Scientist: The target is the regulatory protein RecX from Pseudidiomarina, possibly just one domain of it: MVAEEATSEELRVQAEESLLRLLGRREHSQFELRQKLRQRGFPNDIIQALLVKAETNGWQSDERYTEIWLRQQLATGNGPLKIKAKAASKGIGSELLDHALMQAEPDWVAIGFEQLCKRFGAAPAAQKSEREKRMRYLQGRGFNFDHVKQILAQQNASDDAHSY

The starting design is a 65-residue minibinder: MKFSKELLDLIIEGIEGYKNNPNFDAEKYFEEVAEMFKGQYTDEEFEELKKLYEEGLKKVKEEQQ

The two are predicted to dock like this:
Amino acid sequence: MVAEEATSEELRVQAEESLLRLLGRREHSQFELRQKLRQRGFPNDIIQALLVKAETNGWQSDERYTEIWLRQQLATGNGPLKIKAKAASKGIGSELLDHALMQAEPDWVAIGFEQLCKRFGAAPAAQKSEREKRMRYLQGRGFNFDHVKQILAQQNASDDAHSY
Amino acid sequence: MKFSKELLDLIIEGIEGYKNNPNFDAEKYFEEVAEMFKGQYTDEEFEELKKLYEEGLKKVKEEQQ
């Protein structure tokens, strides 16, 4: 009993050291930490207790992770529907993602416009078939229909400003 | 191909989201994707796509049992 407590305490110390090294490199989600600690062979009960401790002590926060991750997604030029699906695959809960999106208040038109220009250049589509291709591209990145229209309209206005 | 690659990629991403997070509201996600492409496909085409999506979700659920 005392020896088992000491053994459990040794495993908790080792798991905590491992977790702190991971967090020293970058923010992690609780989902990601659980996977990495499990791969390192720590028992689930020890991992779960440690994740509660880490959150309570402010060492780890799914909220902070989600905010940083979302910023990276926006910089990649992904629209809201694509971000929603990717967040699910990262174990980010929908309520937490919605909160992060409300806080970030992304300018979807500006984000999509930058991405469109990176892929197709700044010049407007010369033909209807190219415009349709660009529409499908933006929709596939998860931008809604109203934003796609505004993004393409902004590209036309930008071309008018090119003169001279 | 009846459905654009862009639409099919979003559908696949929804299935992958559900695979890694079974609490993901995959049905609401499909409704949102369908609304985004409203007017580009018929109701019959969306029903066909929804059936394929649901089959993908079912396969993921069966693999996790």
């Amino acid at each position: 009993m005392v020896a088992e407590e000491a053994t459990s305490e040794e495993l908790r110390v080792q798991a905590e050291e491992s977790l702190l090294r991971l967090l020293g490199r970058r923010e992690h989600s609780q989902f990601e930490l659980r996977q990495k600690l499990r791969q390192r062979g720590f028992p689930n009960d020890i991992i779960q207790a440690l994740l509660v401790k880490a959150e309570t002590n402010g060492w780890q926060s799914d909220e902070r992770y989600t905010e940083i991750w979302l910023r990276q997604q926006l910089a990649t030029g992904n629209g809201p529907l694509k971000i929603k699906a990717k967040a699910a695959s990262k174990g980010i809960g929908s309520e937490l993602l919605d909160h992060a999106l409300m806080q970030a208040e992304p300018d979807w038109v500006a984000i999509g416009f930058e991405q469109l220009c990176k892929r197709f250049g700044a010049a407007p589509a010369a033909q209807k078939s190219e415009r349709e291709k660009r529409m499908r591209y933006l929709q596939g990145r998860g931008f809604n229909f109203d934003h796609v229209k505004q993004i393409l309209a902004q590209q036309n206005a930008s071309d008018d400003a090119h003169s001279y | 191909m009846k459905f654009s690659k862009e639409l099919l990629d979003l559908i696949i991403e929804g299935i992958e989201g559900y695979k890694n997070n079974p609490n993901f509201d995959a049905e609401k996600y499909f409704e949102e994707v369908a609304e985004m492409f409203k007017g580009q496909y018929t109701d019959e085409e969306f029903e066909e796509l929804k059936k394929l999506y649901e089959e993908g979700l079912k396969k993921v659920k069966e693999e996790q049992q």

Where does it sit?

Colleague: On a mostly helical site, chiefly the target's Leu81 to Ser89 and Glu132 to Asn144. Every structure and binding effect we discuss is computed, not measured.

Scientist: Each step builds on the best design so far, the baseline. Say whether E6R with E32D raises binding.

Colleague: It doesn't; predicted binding falls sharply. In the baseline, the binder's Glu6, in helix 1, rests against the target's Arg136 and Gly140. Its Glu32, in helix 2, touches the target's Leu81 and forms a salt bridge with Lys84. The variant has no reliable placement. Arginine beside arginine may repel, but neither replacement is tested alone.

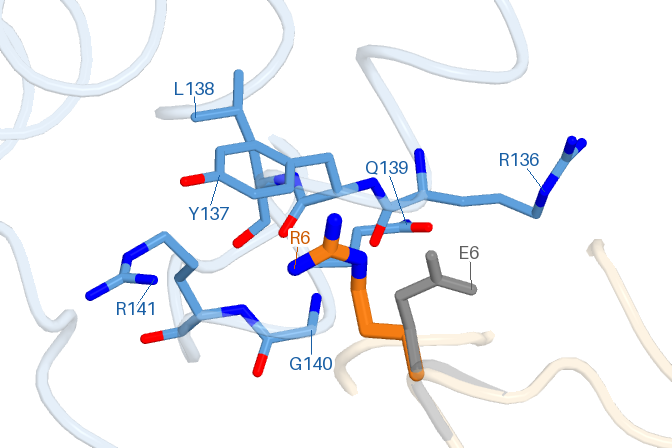
E6R overlaid on the baseline pose, with the old side chain gray, the new one orange and target residues, including Arg136 and Gly140, blue. In every panel, a dashed line is a polar contact in that particular model; the text counts only contacts that most of the models share.

Scientist: Does M36W reduce the binder's affinity for the target?

Colleague: Yes, it reduces the predicted affinity. Met36, in binder helix 2, lies against the target's Leu81, Gln139 and Gly142 to Asn144. Tryptophan reaches the target's Pro80 and hydrogen-bonds to its Phe143 backbone, but leaves Gln139 and Gly142. The binder's Leu10 and Glu32 also lose packing, so the bulky ring may shift the fit.

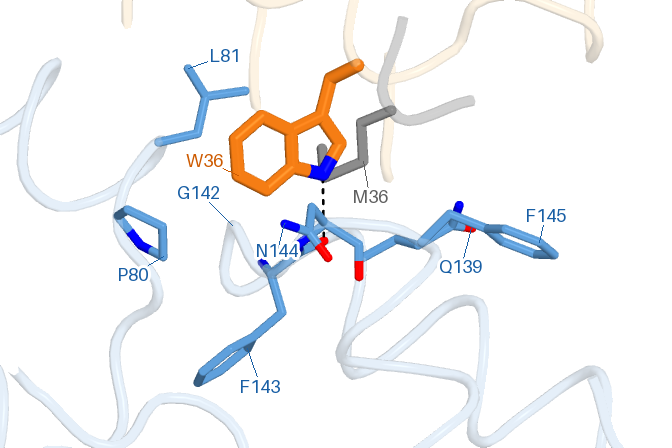
M36W among target Pro80, Leu81, Phe143 and Asn144.

Scientist: Suppose someone swaps in E32S and Q40L. Is that an upgrade for binding?

Colleague: No, a predicted downgrade. Serine loses the salt bridge to target Lys84 and only grazes Leu81. The binder's loop residue Gln40 trades a hydrogen bond to target Gln139 for leucine packing against Arg136, and binder Leu10 leaves target Gly140. The lost polar contacts may outweigh the new packing.

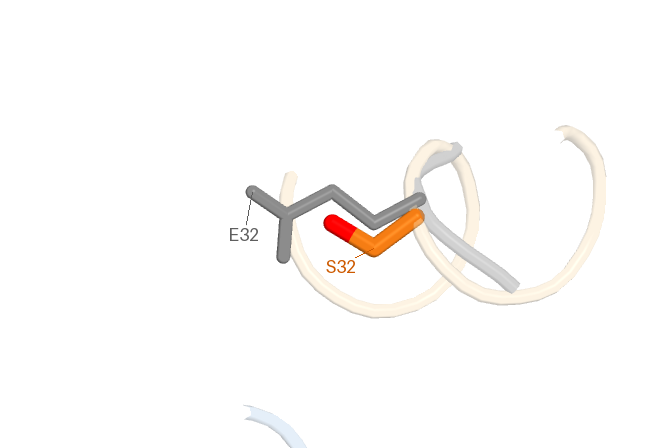
E32S, with the old binder overlaid on the new pose and no target residue near enough to draw.

Scientist: Does E16P with E32D weaken binding?

Colleague: Yes, severely, in the prediction. Binder Glu16 only brushes target Ser89, but it lies in helix 1, which proline could disrupt. Aspartate at 32 keeps the charge with less reach toward target Lys84. No dependable complex emerges, and either change could contribute.

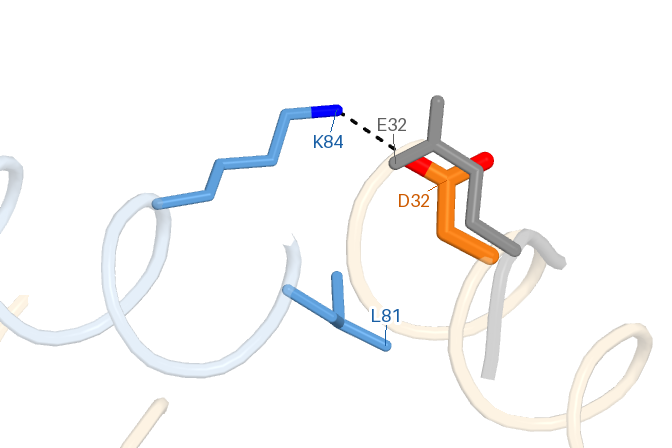
E32D beside target Leu81 and Lys84.

Scientist: Predict the direction in which E6Q with E32R shifts affinity.

Colleague: Downward; computed affinity drops steeply. Glutamine removes a negative charge near target Arg136, while arginine puts a positive one by target Lys84. Both plausibly suit this basic surface poorly, though the variant's position is too uncertain to show it.

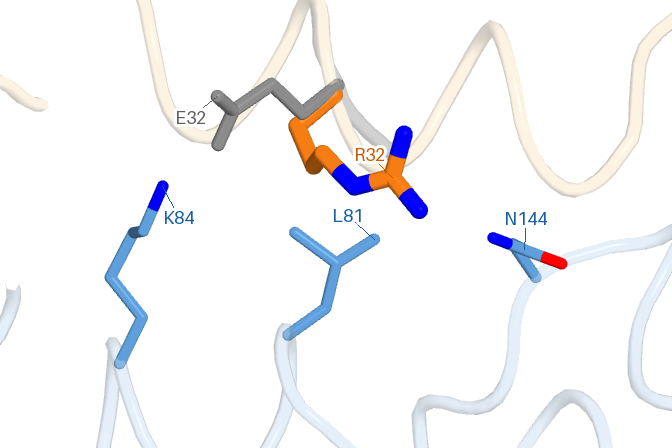
E32R on the baseline pose, near target Leu81, Lys84 and Asn144.

Scientist: Rate E13A with M36I: helps, hurts, or neutral?

Colleague: Helps, by prediction, and both join the baseline. In binder helix 1, Glu13 gives up a salt bridge with target Lys82, leaving an alanine that skims Ala85. Isoleucine at 36 still meets the target's Leu81, Gln139 and Asn144, and its backbone now hydrogen-bonds to Gln139. Binder Asn21 gains a hydrogen bond to the target's Ile92 backbone, and binder Phe24 reaches target Lys84. The stiffer isoleucine may seat better, but the credit belongs to the pair.

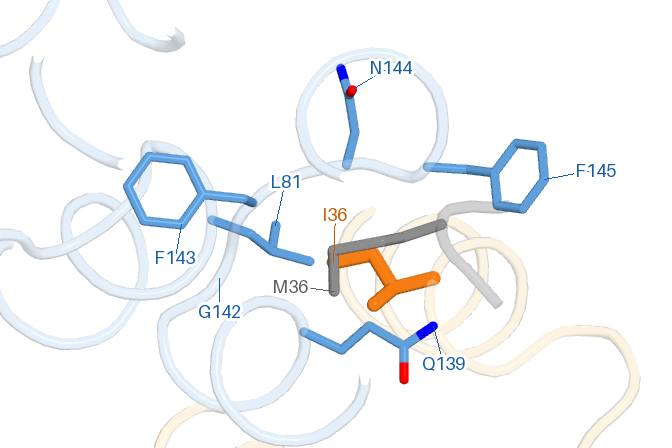
M36I among target Leu81, Gln139 and Asn144.

Scientist: Say whether E16F with E32K raises binding.

Colleague: It doesn't; it greatly lowers predicted binding. Phenylalanine puts a large nonpolar ring where the binder hardly meets target Ser89, and lysine turns the partner of target Lys84 into a like charge. Repulsion is plausible, but there is no trustworthy pose to inspect.

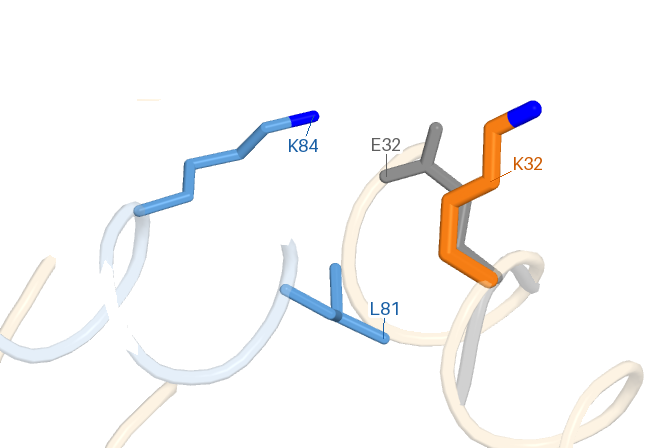
E32K on the baseline pose, beside target Leu81 and Lys84.

Scientist: Does G14W reduce affinity?

Colleague: Yes, modelled affinity falls a long way. Gly14, in binder helix 1, lightly touches target Ala85. With tryptophan the binder finds no convincing position, which suggests too little room for a large side chain.

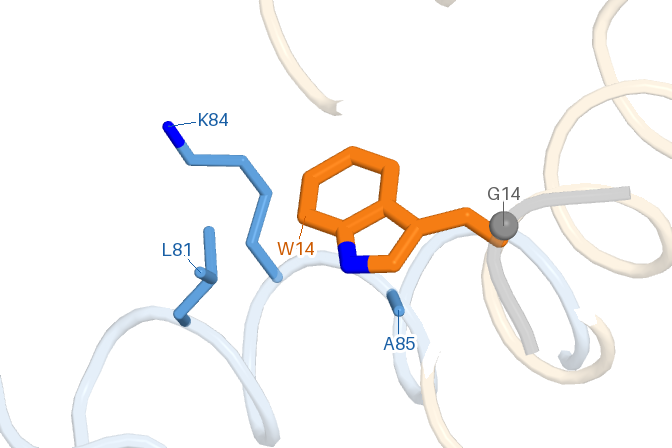
G14W on the baseline pose, near target Leu81, Lys84 and Ala85.

Scientist: Suppose someone swaps in G17A. Is that an upgrade?

Colleague: No, a downgrade in predicted binding. Gly17, also in binder helix 1, skims the target's Ala85, Ala88 and Ser89. Alanine presses against both alanines, but binder Asn21 loses its bond to target Ile92. Even a methyl group may hold the helices apart.

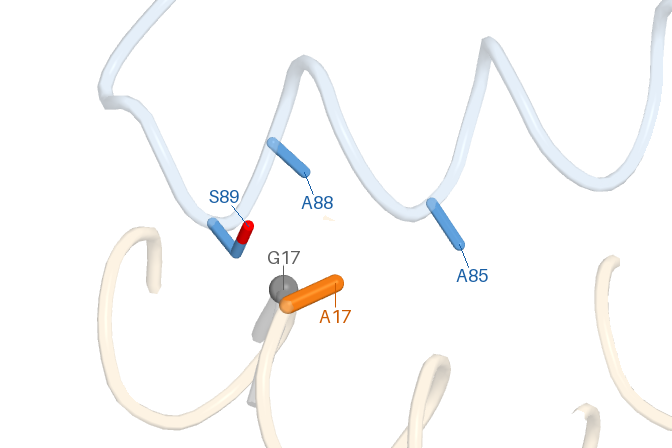
G17A facing target Ala85, Ala88 and Ser89.

Scientist: Does N20H weaken binding?

Colleague: Yes, it is predicted to. Asn20, in binder helix 1, contacts the target's Phe31 and Ser89 and hydrogen-bonds to the Ser89 backbone. Histidine keeps the packing without that bond, and the link from binder Asn21 to target Ile92 goes too. Those losses probably explain the drop.

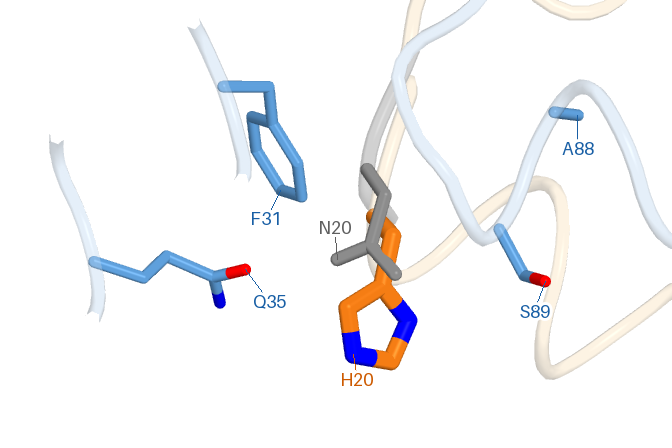
N20H near target Phe31 and Ser89.

Scientist: Which way does E16D with F24H shift affinity?

Colleague: Downward; expected affinity drops heavily. The binder's loop residue Phe24 covers the target's Lys84, Ala85 and Ala88, a patch that may suit polar histidine less well. Aspartate at 16, near target Ser89, also favors a helix less than glutamate does. The variant docks unreliably, and the effects can't be separated.

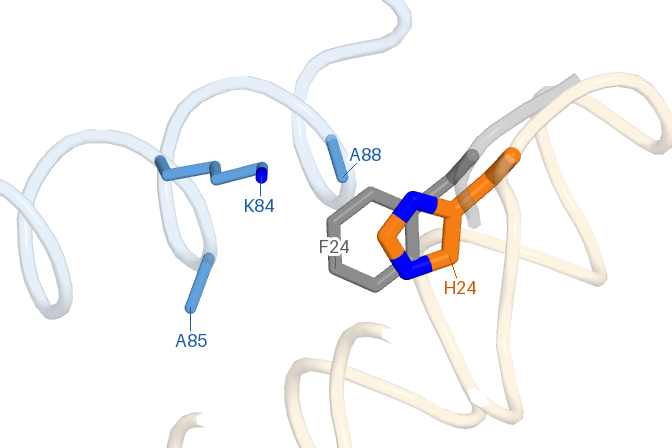
F24H beside target Lys84, Ala85 and Ala88.

Scientist: Rate F37G: helps, hurts, or neutral?

Colleague: Helps predicted binding, so it enters the baseline. Phe37, in binder helix 2, leans on target Gln139, which glycine scarcely reaches. Elsewhere, binder Glu6 gains contact with target Tyr137, and binder Tyr41 with target Arg136. The binder's Asn21 and Gln40 lose their hydrogen bonds to the target's Ile92 and Gln139, respectively. Removing the ring may let the binder resettle, but this mixed exchange doesn't clearly explain the gain.

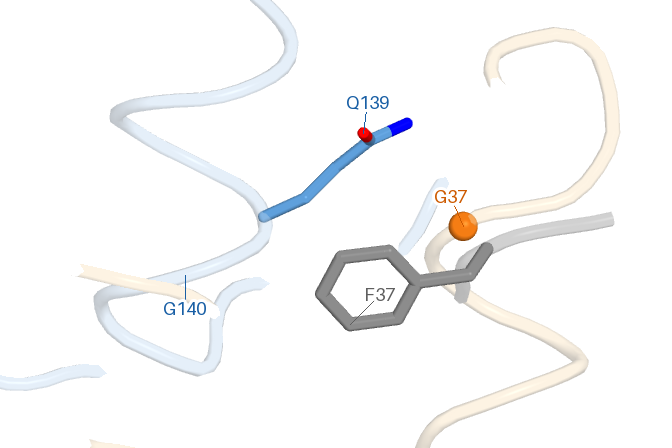
F37G beside target Gln139 and Gly140.

Scientist: Say whether L10T raises binding.

Colleague: It doesn't; computed binding is much lower. Leu10, in binder helix 1, spans the target's Lys82, Gly140 and Gly142, whereas threonine manages only a glancing touch on Ala85. A shorter, more polar side chain apparently can't bridge the two parts of the site.

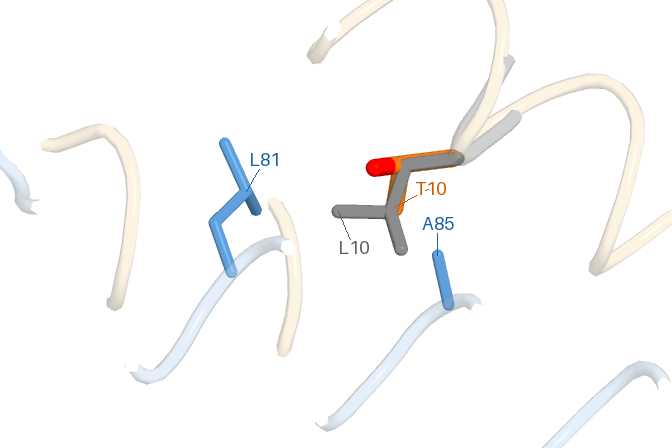
L10T near target Leu81 and Ala85, with the old binder overlaid on the new pose.

Scientist: Does N20H with Y29F reduce affinity?

Colleague: No, it raises predicted affinity, and both replacements are kept. Histidine again contacts the target's Phe31 and Ser89 without the backbone hydrogen bond. Phenylalanine at 29, in binder helix 2, meets the target's Leu81 and Ala85 just as tyrosine does, and shedding the hydroxyl may suit those nonpolar neighbors. Since N20H alone hurts in the earlier step, Y29F is a tempting explanation. But this baseline differs, already lacking the bond from binder Asn21 to target Ile92, so Y29F isn't isolated.

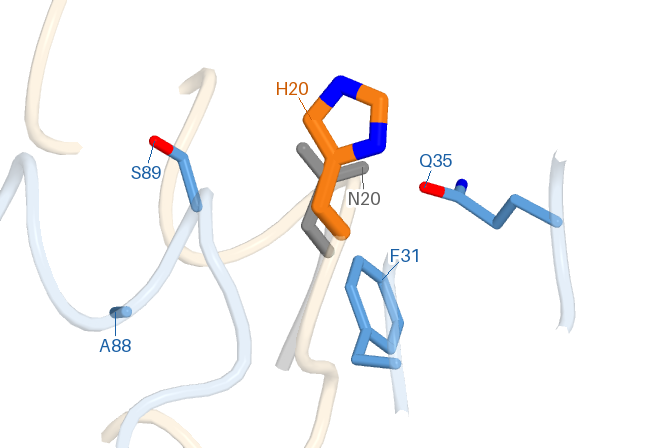
N20H with target Phe31, Gln35, Ala88 and Ser89.

Scientist: Suppose someone swaps in I36D and Q40D. Is that an upgrade?

Colleague: No, a large predicted downgrade. Binder Ile36 nestles among the target's Leu81, Gln139, Gly142 and Asn144. Binder Gln40 now lies against target Met135 and Arg136, its backbone hydrogen-bonding to the latter. The aspartates give no credible complex. Burying a charge beside Leu81 could be costly, even on a basic surface.

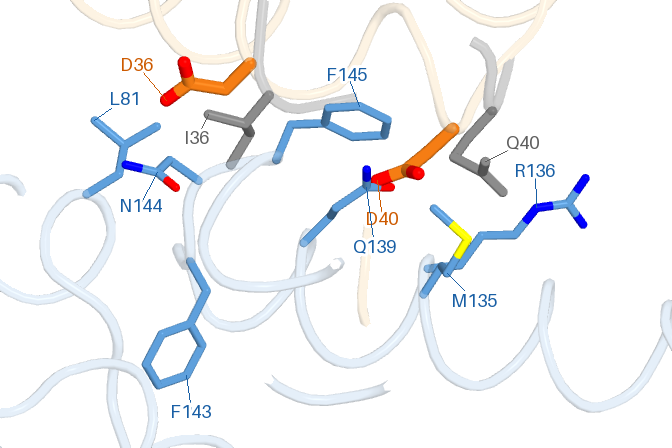
I36D and Q40D on the baseline pose, near target Leu81, Met135, Arg136 and Gln139.

Scientist: Does E6Q with E32A weaken binding?

Colleague: Yes, modelled binding is far weaker. Binder Glu6 now rests on the target's Tyr137 and Gly140, and binder Glu32 still pairs with target Lys84. The replacements remove both charges, perhaps reducing attraction to the site, and the binder's placement becomes uncertain.

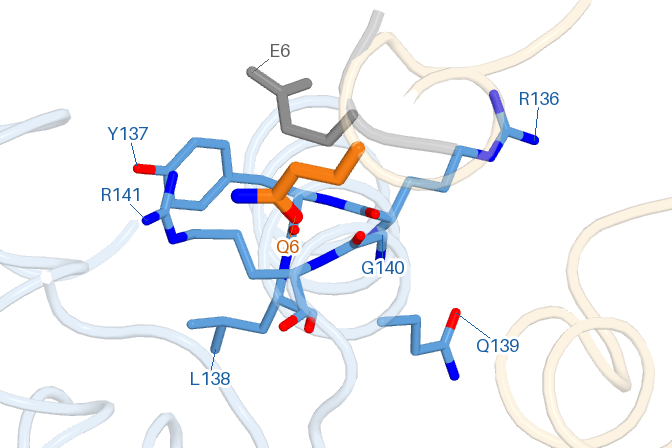
E6Q on the baseline pose, near target Arg136, Tyr137 and Gly140.

Scientist: Predict how G14K with N21F shifts affinity.

Colleague: Downward; affinity is expected to plunge. Lysine may crowd the space by target Ala85, as tryptophan seems to. Phenylalanine replaces a small polar loop residue that touches target Ala88. With no reliable pose, the blame stays unassigned.

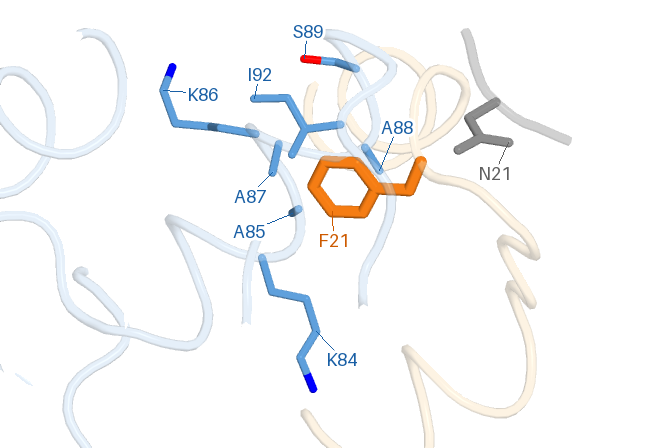
N21F on the baseline pose, near target Ala88, Ser89 and Ile92.

Scientist: Rate E6I with Q40D: helps, hurts, or neutral?

Colleague: Hurts predicted binding badly. Isoleucine removes the binder's acid by target Tyr137 and Gly140, while aspartate shortens and charges the side chain against target Met135 and Arg136. Either could matter, and the new contacts are too uncertain to read.

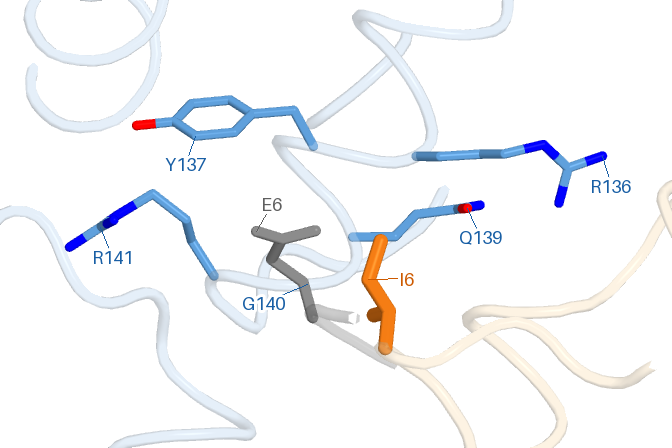
E6I near target Arg136, Tyr137 and Gly140.

Scientist: Which design comes out best?

Colleague: The one carrying E13A, N20H, Y29F, M36I and F37G. It is predicted to bind far better than the start, with a confidently modelled interface: MKFSKELLDLIIAGIEGYKHNPNFDAEKFFEEVAEIGKGQYTDEEFEELKKLYEEGLKKVKEEQQ

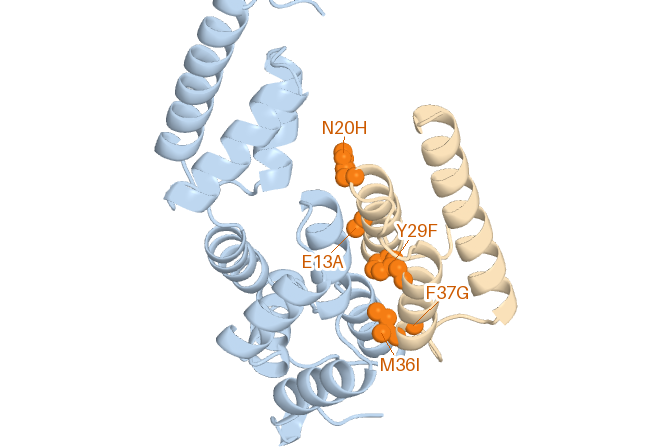
The final complex, with the target pale blue, the binder pale orange and the side chains that differ from the start as orange spheres.

Scientist: So what does this target want from a binder?

Colleague: The predictions favor nonpolar cover over the target's Leu81, Ala85 and Ala88, supplied by the binder's Leu10, Phe24, Phe29, Val33 and Ile36. Leucine at 10 also reaches target Gly140, and position 36 seems to suit a medium-sized hydrophobic side chain. Around this core, the binder's His20 and Asn21 meet the target's Phe31, Ala88 and Ser89, while its Gln40 and Tyr41 meet target Arg136.

They also favor glutamate at binder positions 6 and 32, the latter paired with target Lys84, although every change to either comes with a second replacement. Glycine is preferred at binder positions 14, 17 and 37 over the alternatives seen.

They disfavor added bulk where helix 1 passes target Ala85, polar or charged replacements in the nonpolar core, and probably positive charges facing the target's basic residues. Overall fit seems to count for more than any one polar bond, since the best design gives up a salt bridge and some of its starting hydrogen bonds.